The target, a bromodomain-containing protein from Rotaria sp. Silwood2: MAWPFQKPVDIKDVPNYYSIIKDPMDLTTLKTKVMNSKFKTICDYIRDVNKIFNNCRQFNPINSTFSQCANVVDNYFRQLLENLMIKDYN

The starting design, a 76-residue minibinder: SKEYNYAYLLKERRELKKKLKSEDMKKEIDKLMAMVKKGGLTAKDLMWIIANMLEAAVSITVDEMEEKSGLKKKNN

A model of the two together, with the target as the first chain:
Amino acid sequence: MAWPFQKPVDIKDVPNYYSIIKDPMDLTTLKTKVMNSKFKTICDYIRDVNKIFNNCRQFNPINSTFSQCANVVDNYFRQLLENLMIKDYN
Amino acid sequence: SKEYNYAYLLKERRELKKKLKSEDMKKEIDKLMAMVKKGGLTAKDLMWIIANMLEAAVSITVDEMEEKSGLKKKNN
Repeated sequence: MAWPFQKPVDIKDVPNYYSIIKDPMDLTTLKTKVMNSKFKTICDYIRDVNKIFNNCRQFNPINSTFSQCANVVDNYFRQLLENLMIKDYN
Repeated sequence: SKEYNYAYLLKERRELKKKLKSEDMKKEIDKLMAMVKKGGLTAKDLMWIIANMLEAAVSITVDEMEEKSGLKKKNN
């Protein structure tokens, strides 16, 4: 998969990832949690979405393609939240 | 689950990608707001739709970054 954030980071590919990132999240895990009704509030959902972008920026260099993608998609998510009248981004 | 379901989702994402250039990402917000205004969406529905919109946005953003990195000319 060429997409960042799509699946959990494989420890075989990035052995030190989970020593640095203590609260991992990705779009596949997020969607699975939605399907399994794991989110009790929209705020809990937003917190998990924020983890996806924040973890990416924490692990990767600021000018990396992954961090830049995180910034663009995070801004898009912010626009979605503003249109839904949800202003607490966690 | 079956590969056919995954292949269908890839096709849907490719079709969405064709429609969701940077300008079109804002139009997807308008579509979501129209659905919200009609009513009937649960919180779960909303979470699911947003997750798929973010996935599409990632795909479009990656493709656009790759096009810029390639300078639109593949030859070196």

The site is largely helical and nonpolar. The binder's third helix runs from a patch around the target's Val34, Phe39, Ile42 and Tyr45, past Lys31, Val73 and Phe77, to a loop bearing Trp3 and Pro4. Its second helix lies against the target's Tyr76, Leu80 and Leu84.

All structures and binding changes here are computed predictions, not measurements. Each variant is built on, and compared with, the best design so far, the incumbent.

## Variant 1

With M47I, L54A and V62F, the predicted outcome is a large loss of affinity. In the incumbent, Met47 sits in the target's Tyr45 patch, Leu54 meets target Val73 and Phe77, and Val62 rests on the target's loop. The variant cannot be placed reliably, so its contacts are unknown.

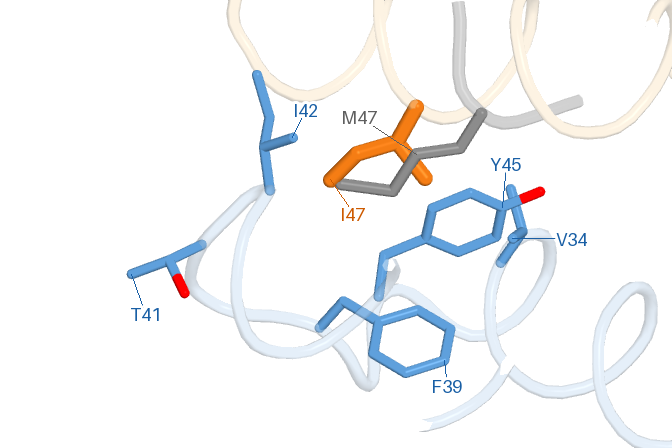
M47I, with the old side chain gray, the new one orange, and target residues including Val34, Phe39 and Tyr45 blue. The close-ups each come from a single predicted structure, whose polar contacts are dashed; the discussion ignores those that don't recur across predictions.

## Variant 2

The L32Q, M47G and L54A variant is expected to bind far less readily. Binder Leu32 only grazes target Leu80, whereas the other two swaps remove well-packed side chains. No dependable pose emerges, plausibly because so much nonpolar surface is gone.

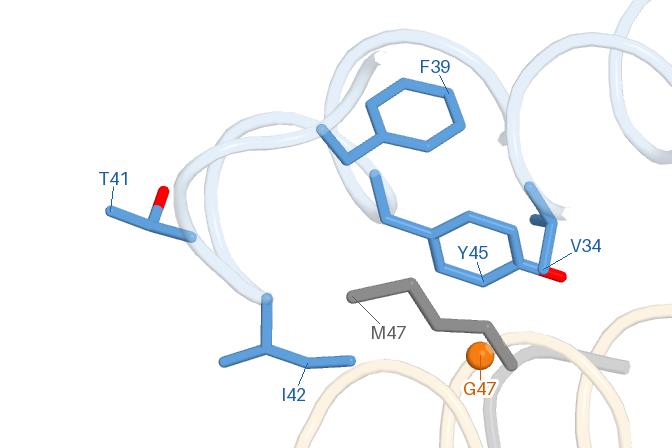
M47G beside target Val34, Phe39, Ile42 and Tyr45.

## Variant 3

Together, K44E, E55R and A57G severely impair predicted binding. In the incumbent, Lys44 hydrogen-bonds to the target's Ser37 and Met35 backbone, Glu55 forms a salt bridge with target Lys31, and Ala57 touches target Val73 and Tyr76. The new pose is uncertain, but arginine could repel Lys31, and glycine tends to weaken helices.

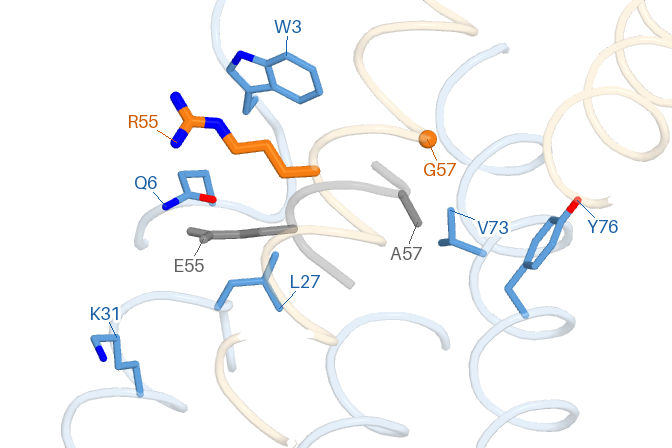
E55R and A57G with target Gln6, Lys31, Val73 and Tyr76.

## Variant 4

Given R13I, N52E and V58E, modelled binding drops sharply. Binder Arg13 has no lasting partner, Asn52 hydrogen-bonds to target Lys31, and binder Val58 nestles among target Pro4, Phe5 and Val73. Burying a charge there is a likely cost, though there is no trustworthy pose to check.

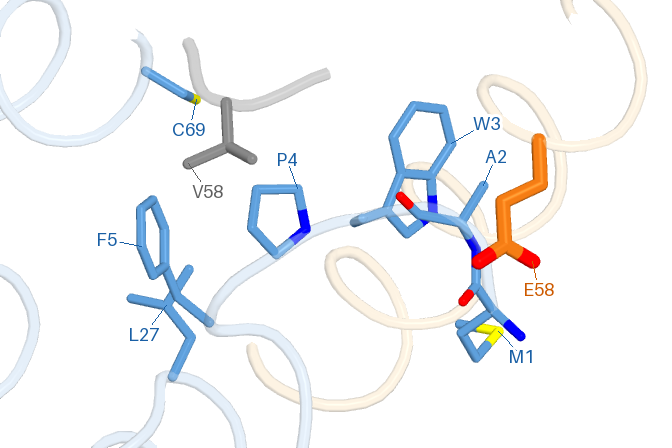
V58E, overlaid on the earlier design's pose, near target Trp3, Pro4 and Phe5.

## Variant 5

The modelled complex suggests that I50W, S59V and M65Y greatly loosen binding. Tryptophan at 50 leaves target Phe77 and spreads toward Ile42, Leu80 and Leu84. Binder position 59 loses target Trp3, while the new Tyr65 adds target Thr65. The binder shifts, perhaps to accommodate the larger rings.

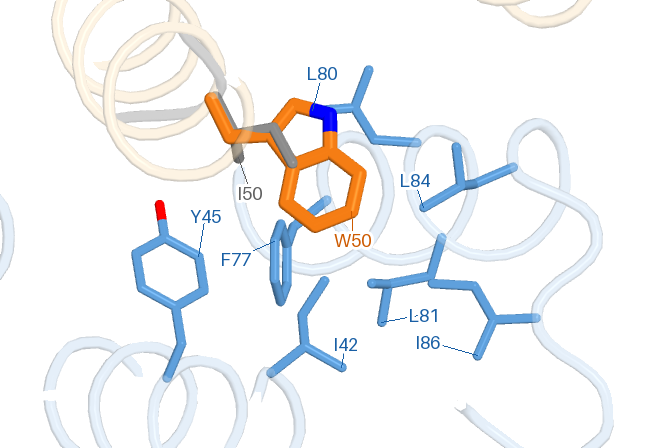
I50W among target Ile42, Tyr45, Phe77, Leu80 and Leu84.

## Variant 6

Carrying I29E, A51E and E55A, the complex is predicted to be less stable. The binder adopts a different pose, with its Glu29 pairing with target Arg78 and its Glu51 taking over Glu55's salt bridge to target Lys31. These pairs apparently fail to repay the lost packing of binder Ile29 and Glu55.

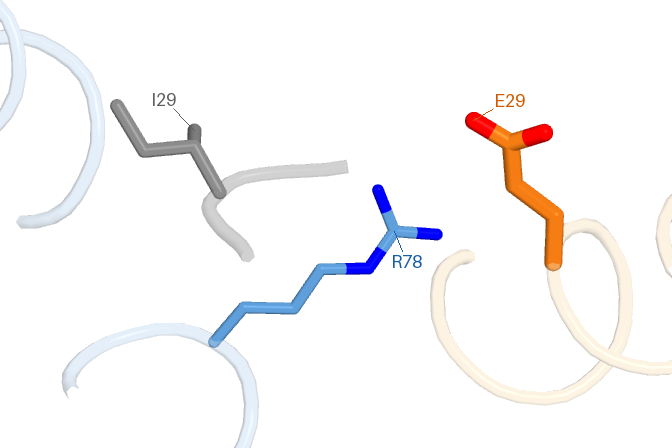
I29E and target Arg78, with the old binder overlaid on the new pose.

## Variant 7

For V36L, M53S and L54F, the prediction is much lower affinity. Binder Leu36 settles against target Leu84, but position 53 loses target Tyr76. The new Phe54 trades target Phe77 for Leu27, Ile52 and Phe53, and the pose shifts. The ring may be too large for the space leucine fills.

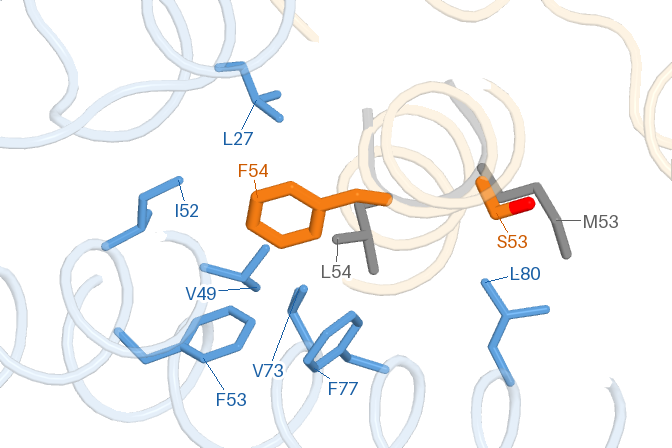
L54F and M53S with target Leu27, Phe53, Phe77 and Leu80.

## Variant 8

With I29T, L32Y and M47S, the binder is expected to associate far less readily. No reliable pose results. Small polar side chains replace binder Ile29 and Met47, and serine probably cannot fill the target's Tyr45 patch as methionine does.

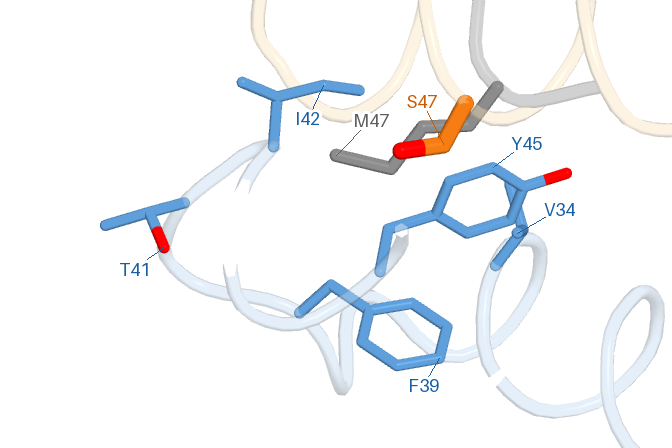
M47S beside target Val34, Phe39, Ile42 and Tyr45.

## Variant 9

Introducing L46E, N52Y and M53F leaves predicted binding about the same, and the incumbent stays. Binder position 46 nearly lets go of target Leu84, position 52 loses its hydrogen bond to target Lys31, and phenylalanine keeps methionine's partners. As the pose shifts, the second helix loses contacts with target Tyr76 while the first helix gains a foothold, which may compensate.

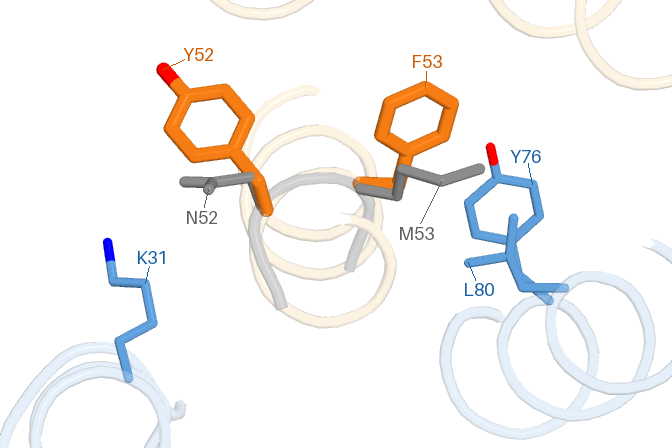
M53F and N52Y with target Lys31, Tyr76 and Leu80.

## Variant 10

With A51W, V62G and M65I, computed binding falls steeply. Binder Trp51 adds target Leu27 and Leu30, and binder Ile65 reaches target Trp3, but glycine gives up most of valine's hold on the loop. The pose shifts. Crowding at 51 or the gap at 62 could outweigh the added contacts.

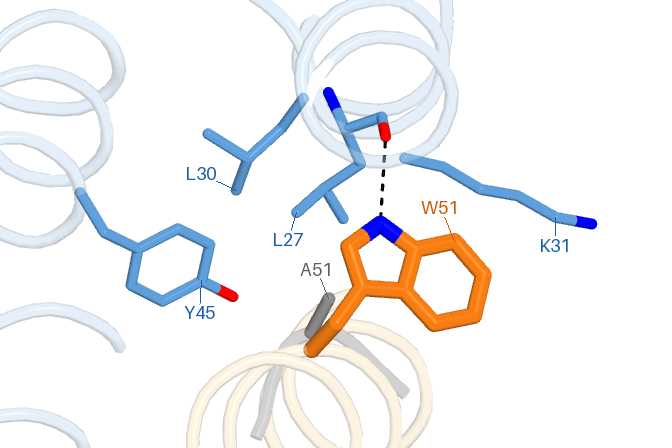
A51W among target Leu27, Leu30, Lys31 and Tyr45.

## Variant 11

Modelling suggests that I29K, I50V and D63E hardly change binding, so they are not kept. Of isoleucine's partners, binder Lys29 retains only target Leu80. Valine at 50 holds target Phe77 but loses Tyr45, and binder position 63 remains unengaged. The binder's Ile29 packing therefore seems dispensable.

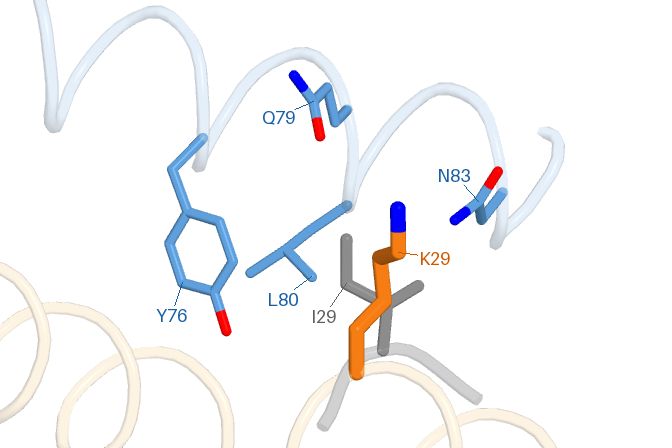
I29K beside target Tyr76, Gln79, Leu80 and Asn83.

## Variant 12

Carrying R13K, I50K and A57L, the modelled complex appears far less stable. It has no well-defined pose. Binder position 13 lies outside the incumbent's interface, so the likelier causes are a charge beside target Phe77 and extra bulk against target Val73 and Tyr76.

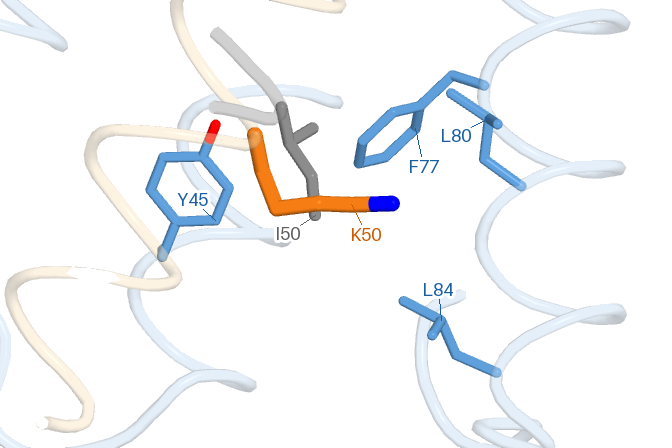
I50K with target Tyr45, Phe77, Leu80 and Leu84.

## Variant 13

For M33H, V36M and L54W, a large loss of affinity is predicted. Binder Met33 and Val36 lie by target Leu84 in the incumbent, and the variant cannot be positioned with confidence. Tryptophan at 54 joins alanine and phenylalanine in accompanying a loss, suggesting a need for leucine's size, although no variant isolates it.

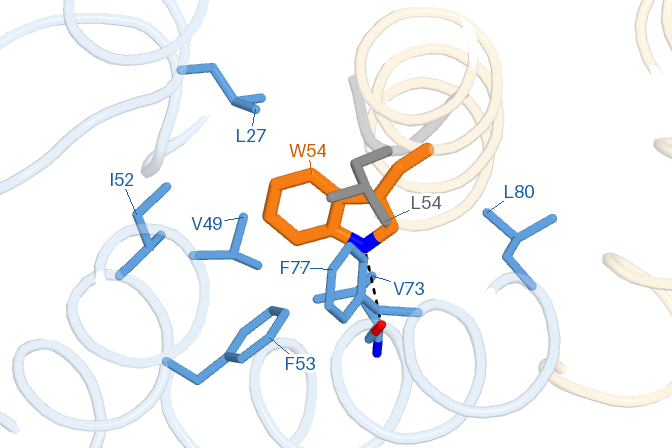
L54W among target Val49, Phe53, Val73 and Phe77.

## Variant 14

The N5V, A7S and I50T variant is predicted to bind more readily and becomes the incumbent. Where binder Ile50 lay against target Tyr45 and Phe77, threonine hydrogen-bonds to Tyr45 and touches Leu80. Its hydroxyl and methyl plausibly suit this partly polar spot.

The first helix also engages: the new Val5 meets target Leu84, binder Tyr4 hydrogen-bonds to target Asn83, and binder Tyr8 covers target Leu80. Binder Ser7 has no steady partner, and Met25 and Ile29 release the target's Tyr76. The credit cannot be divided among the swaps.

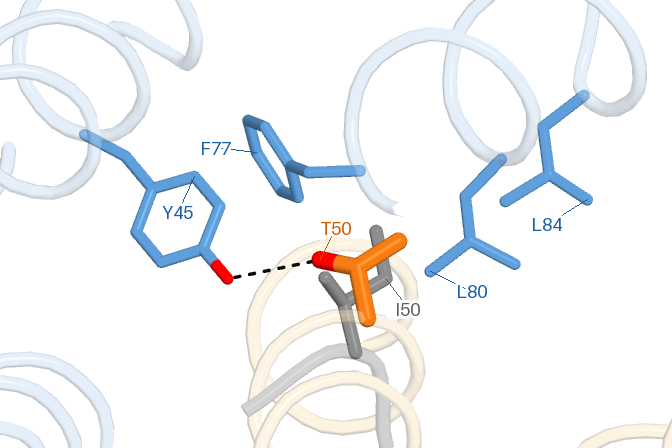
I50T with target Tyr45, Phe77, Leu80 and Leu84.

## Variant 15

Given E15K, K19E and A43Q, predicted binding stays about level, and the incumbent stands. Neither charge reversal makes lasting contact with the target. Glutamine at 43 rests on target Ile42, which alanine only brushed, without evident benefit here.

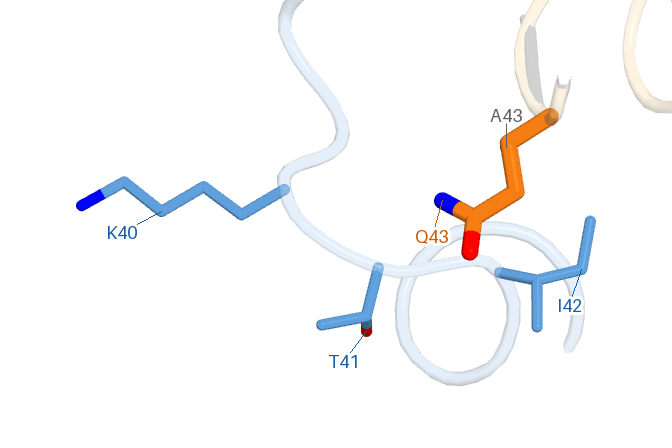
A43Q beside target Lys40, Thr41 and Ile42.

## Variant 16

In the modelled complex, V5A, Y8H and A51P loosen binding greatly. Both first-helix positions lose target Leu84. Proline touches target Leu30, Lys31 and Tyr45, but alanine's backbone hydrogen bond to Tyr45 disappears. Proline may also distort the helix, which would fit binder Lys44 losing contacts with target Val34 and Met35.

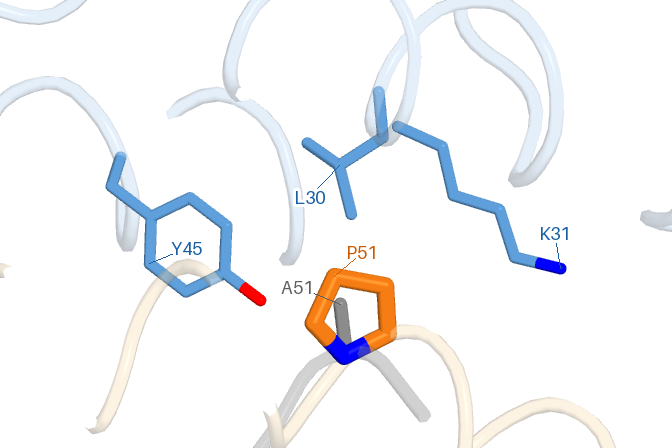
A51P with target Leu30, Lys31 and Tyr45.

## Variant 17

With E12W, T61Y and E66L, the complex is expected to be much less stable. Tryptophan still touches target Tyr76 but lacks glutamate's hydrogen bond. Tyrosine loses threonine's seat on target Cys69, Val72 and Val73, perhaps through sheer size. Leucine's new contacts with target Pro4, Phe66 and Cys69 apparently do not compensate.

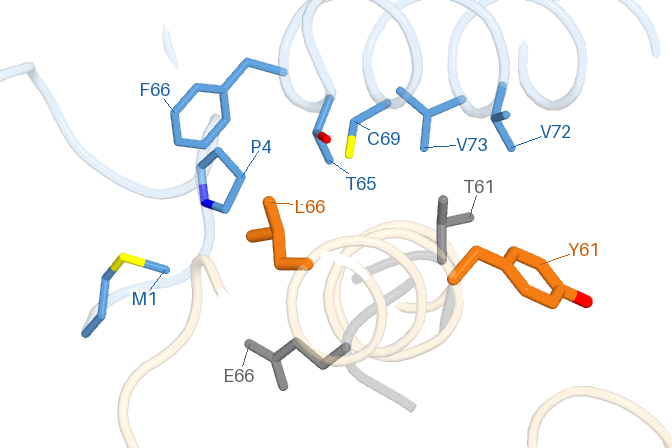
E66L and T61Y with target Pro4, Phe66, Cys69 and Val72.

## Variant 18

For R13L, M33I and A43Q, the predicted outcome is a gain of affinity, and all three swaps are carried forward. Binder Gln43 again meets target Ile42, while binder Leu13 and Ile33 make no steady contact. Elsewhere, binder Leu54 exchanges target Leu27 and Phe53 for Val49. Since A43Q also appears in the neutral variant 15, the contacts do not clearly explain the gain.

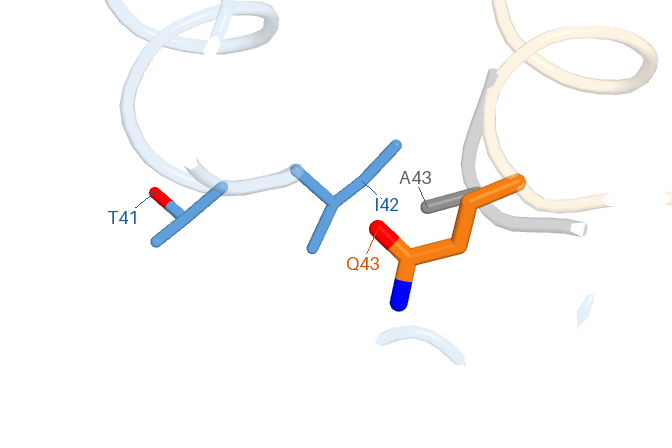
A43Q beside target Thr41 and Ile42.

## Variant 19

Introducing V58A, S59A and T61V has little effect on predicted binding, so the incumbent remains. Alanine at 58 keeps target Trp3 and Phe5 but loses Pro4 and Val73, while the other two positions keep their partners. Binder Glu55 loses its hydrogen bond to target Gln6, suggesting that this bond is not essential.

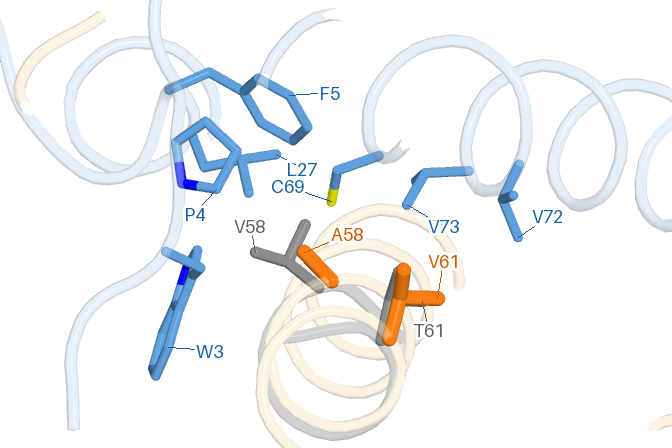
V58A and T61V with target Trp3, Phe5, Cys69 and Val72.

## The final design

The best design is variant 18, which carries N5V, A7S, R13L, M33I, A43Q and I50T and is predicted to bind far better than the start.

Its sequence: SKEYVYSYLLKELRELKKKLKSEDMKKEIDKLIAMVKKGGLTQKDLMWITANMLEAAVSITVDEMEEKSGLKKKNN

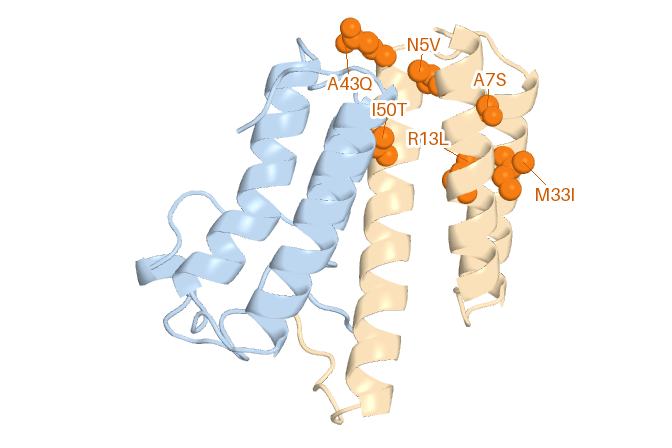
The whole final complex, with the target pale blue, the binder pale orange, and side chains that differ from the start as orange spheres.

## What this target wants

Because every variant combines swaps, preferences at single positions are inferences. The predictions favor a closely fitted nonpolar core on the binder's third helix: flexible methionine at 47 in the target's Tyr45 patch, leucine at 54 against target Phe77, and small alanines at 51 and 57. Position 50 suits a compact, branched side chain, with threonine offering a hydrogen bond to target Tyr45. Modest, uncharged side chains suit the far end: valine or alanine at 58, threonine or valine at 61, and valine at 62.

Around that core, the predictions favor keeping binder Lys44 by target Ser37, and binder Glu55 paired with target Lys31. They also favor a first helix that covers the target's Leu80, Asn83 and Leu84 with tyrosines at 4 and 8 and valine at 5.

They disfavor charges at binder positions 50 and 58, reversed charges at 44 and 55, large rings at 50, 51, 54, 61 and 62, smaller side chains at 47 and 54, and glycine or proline along the third helix's binding face.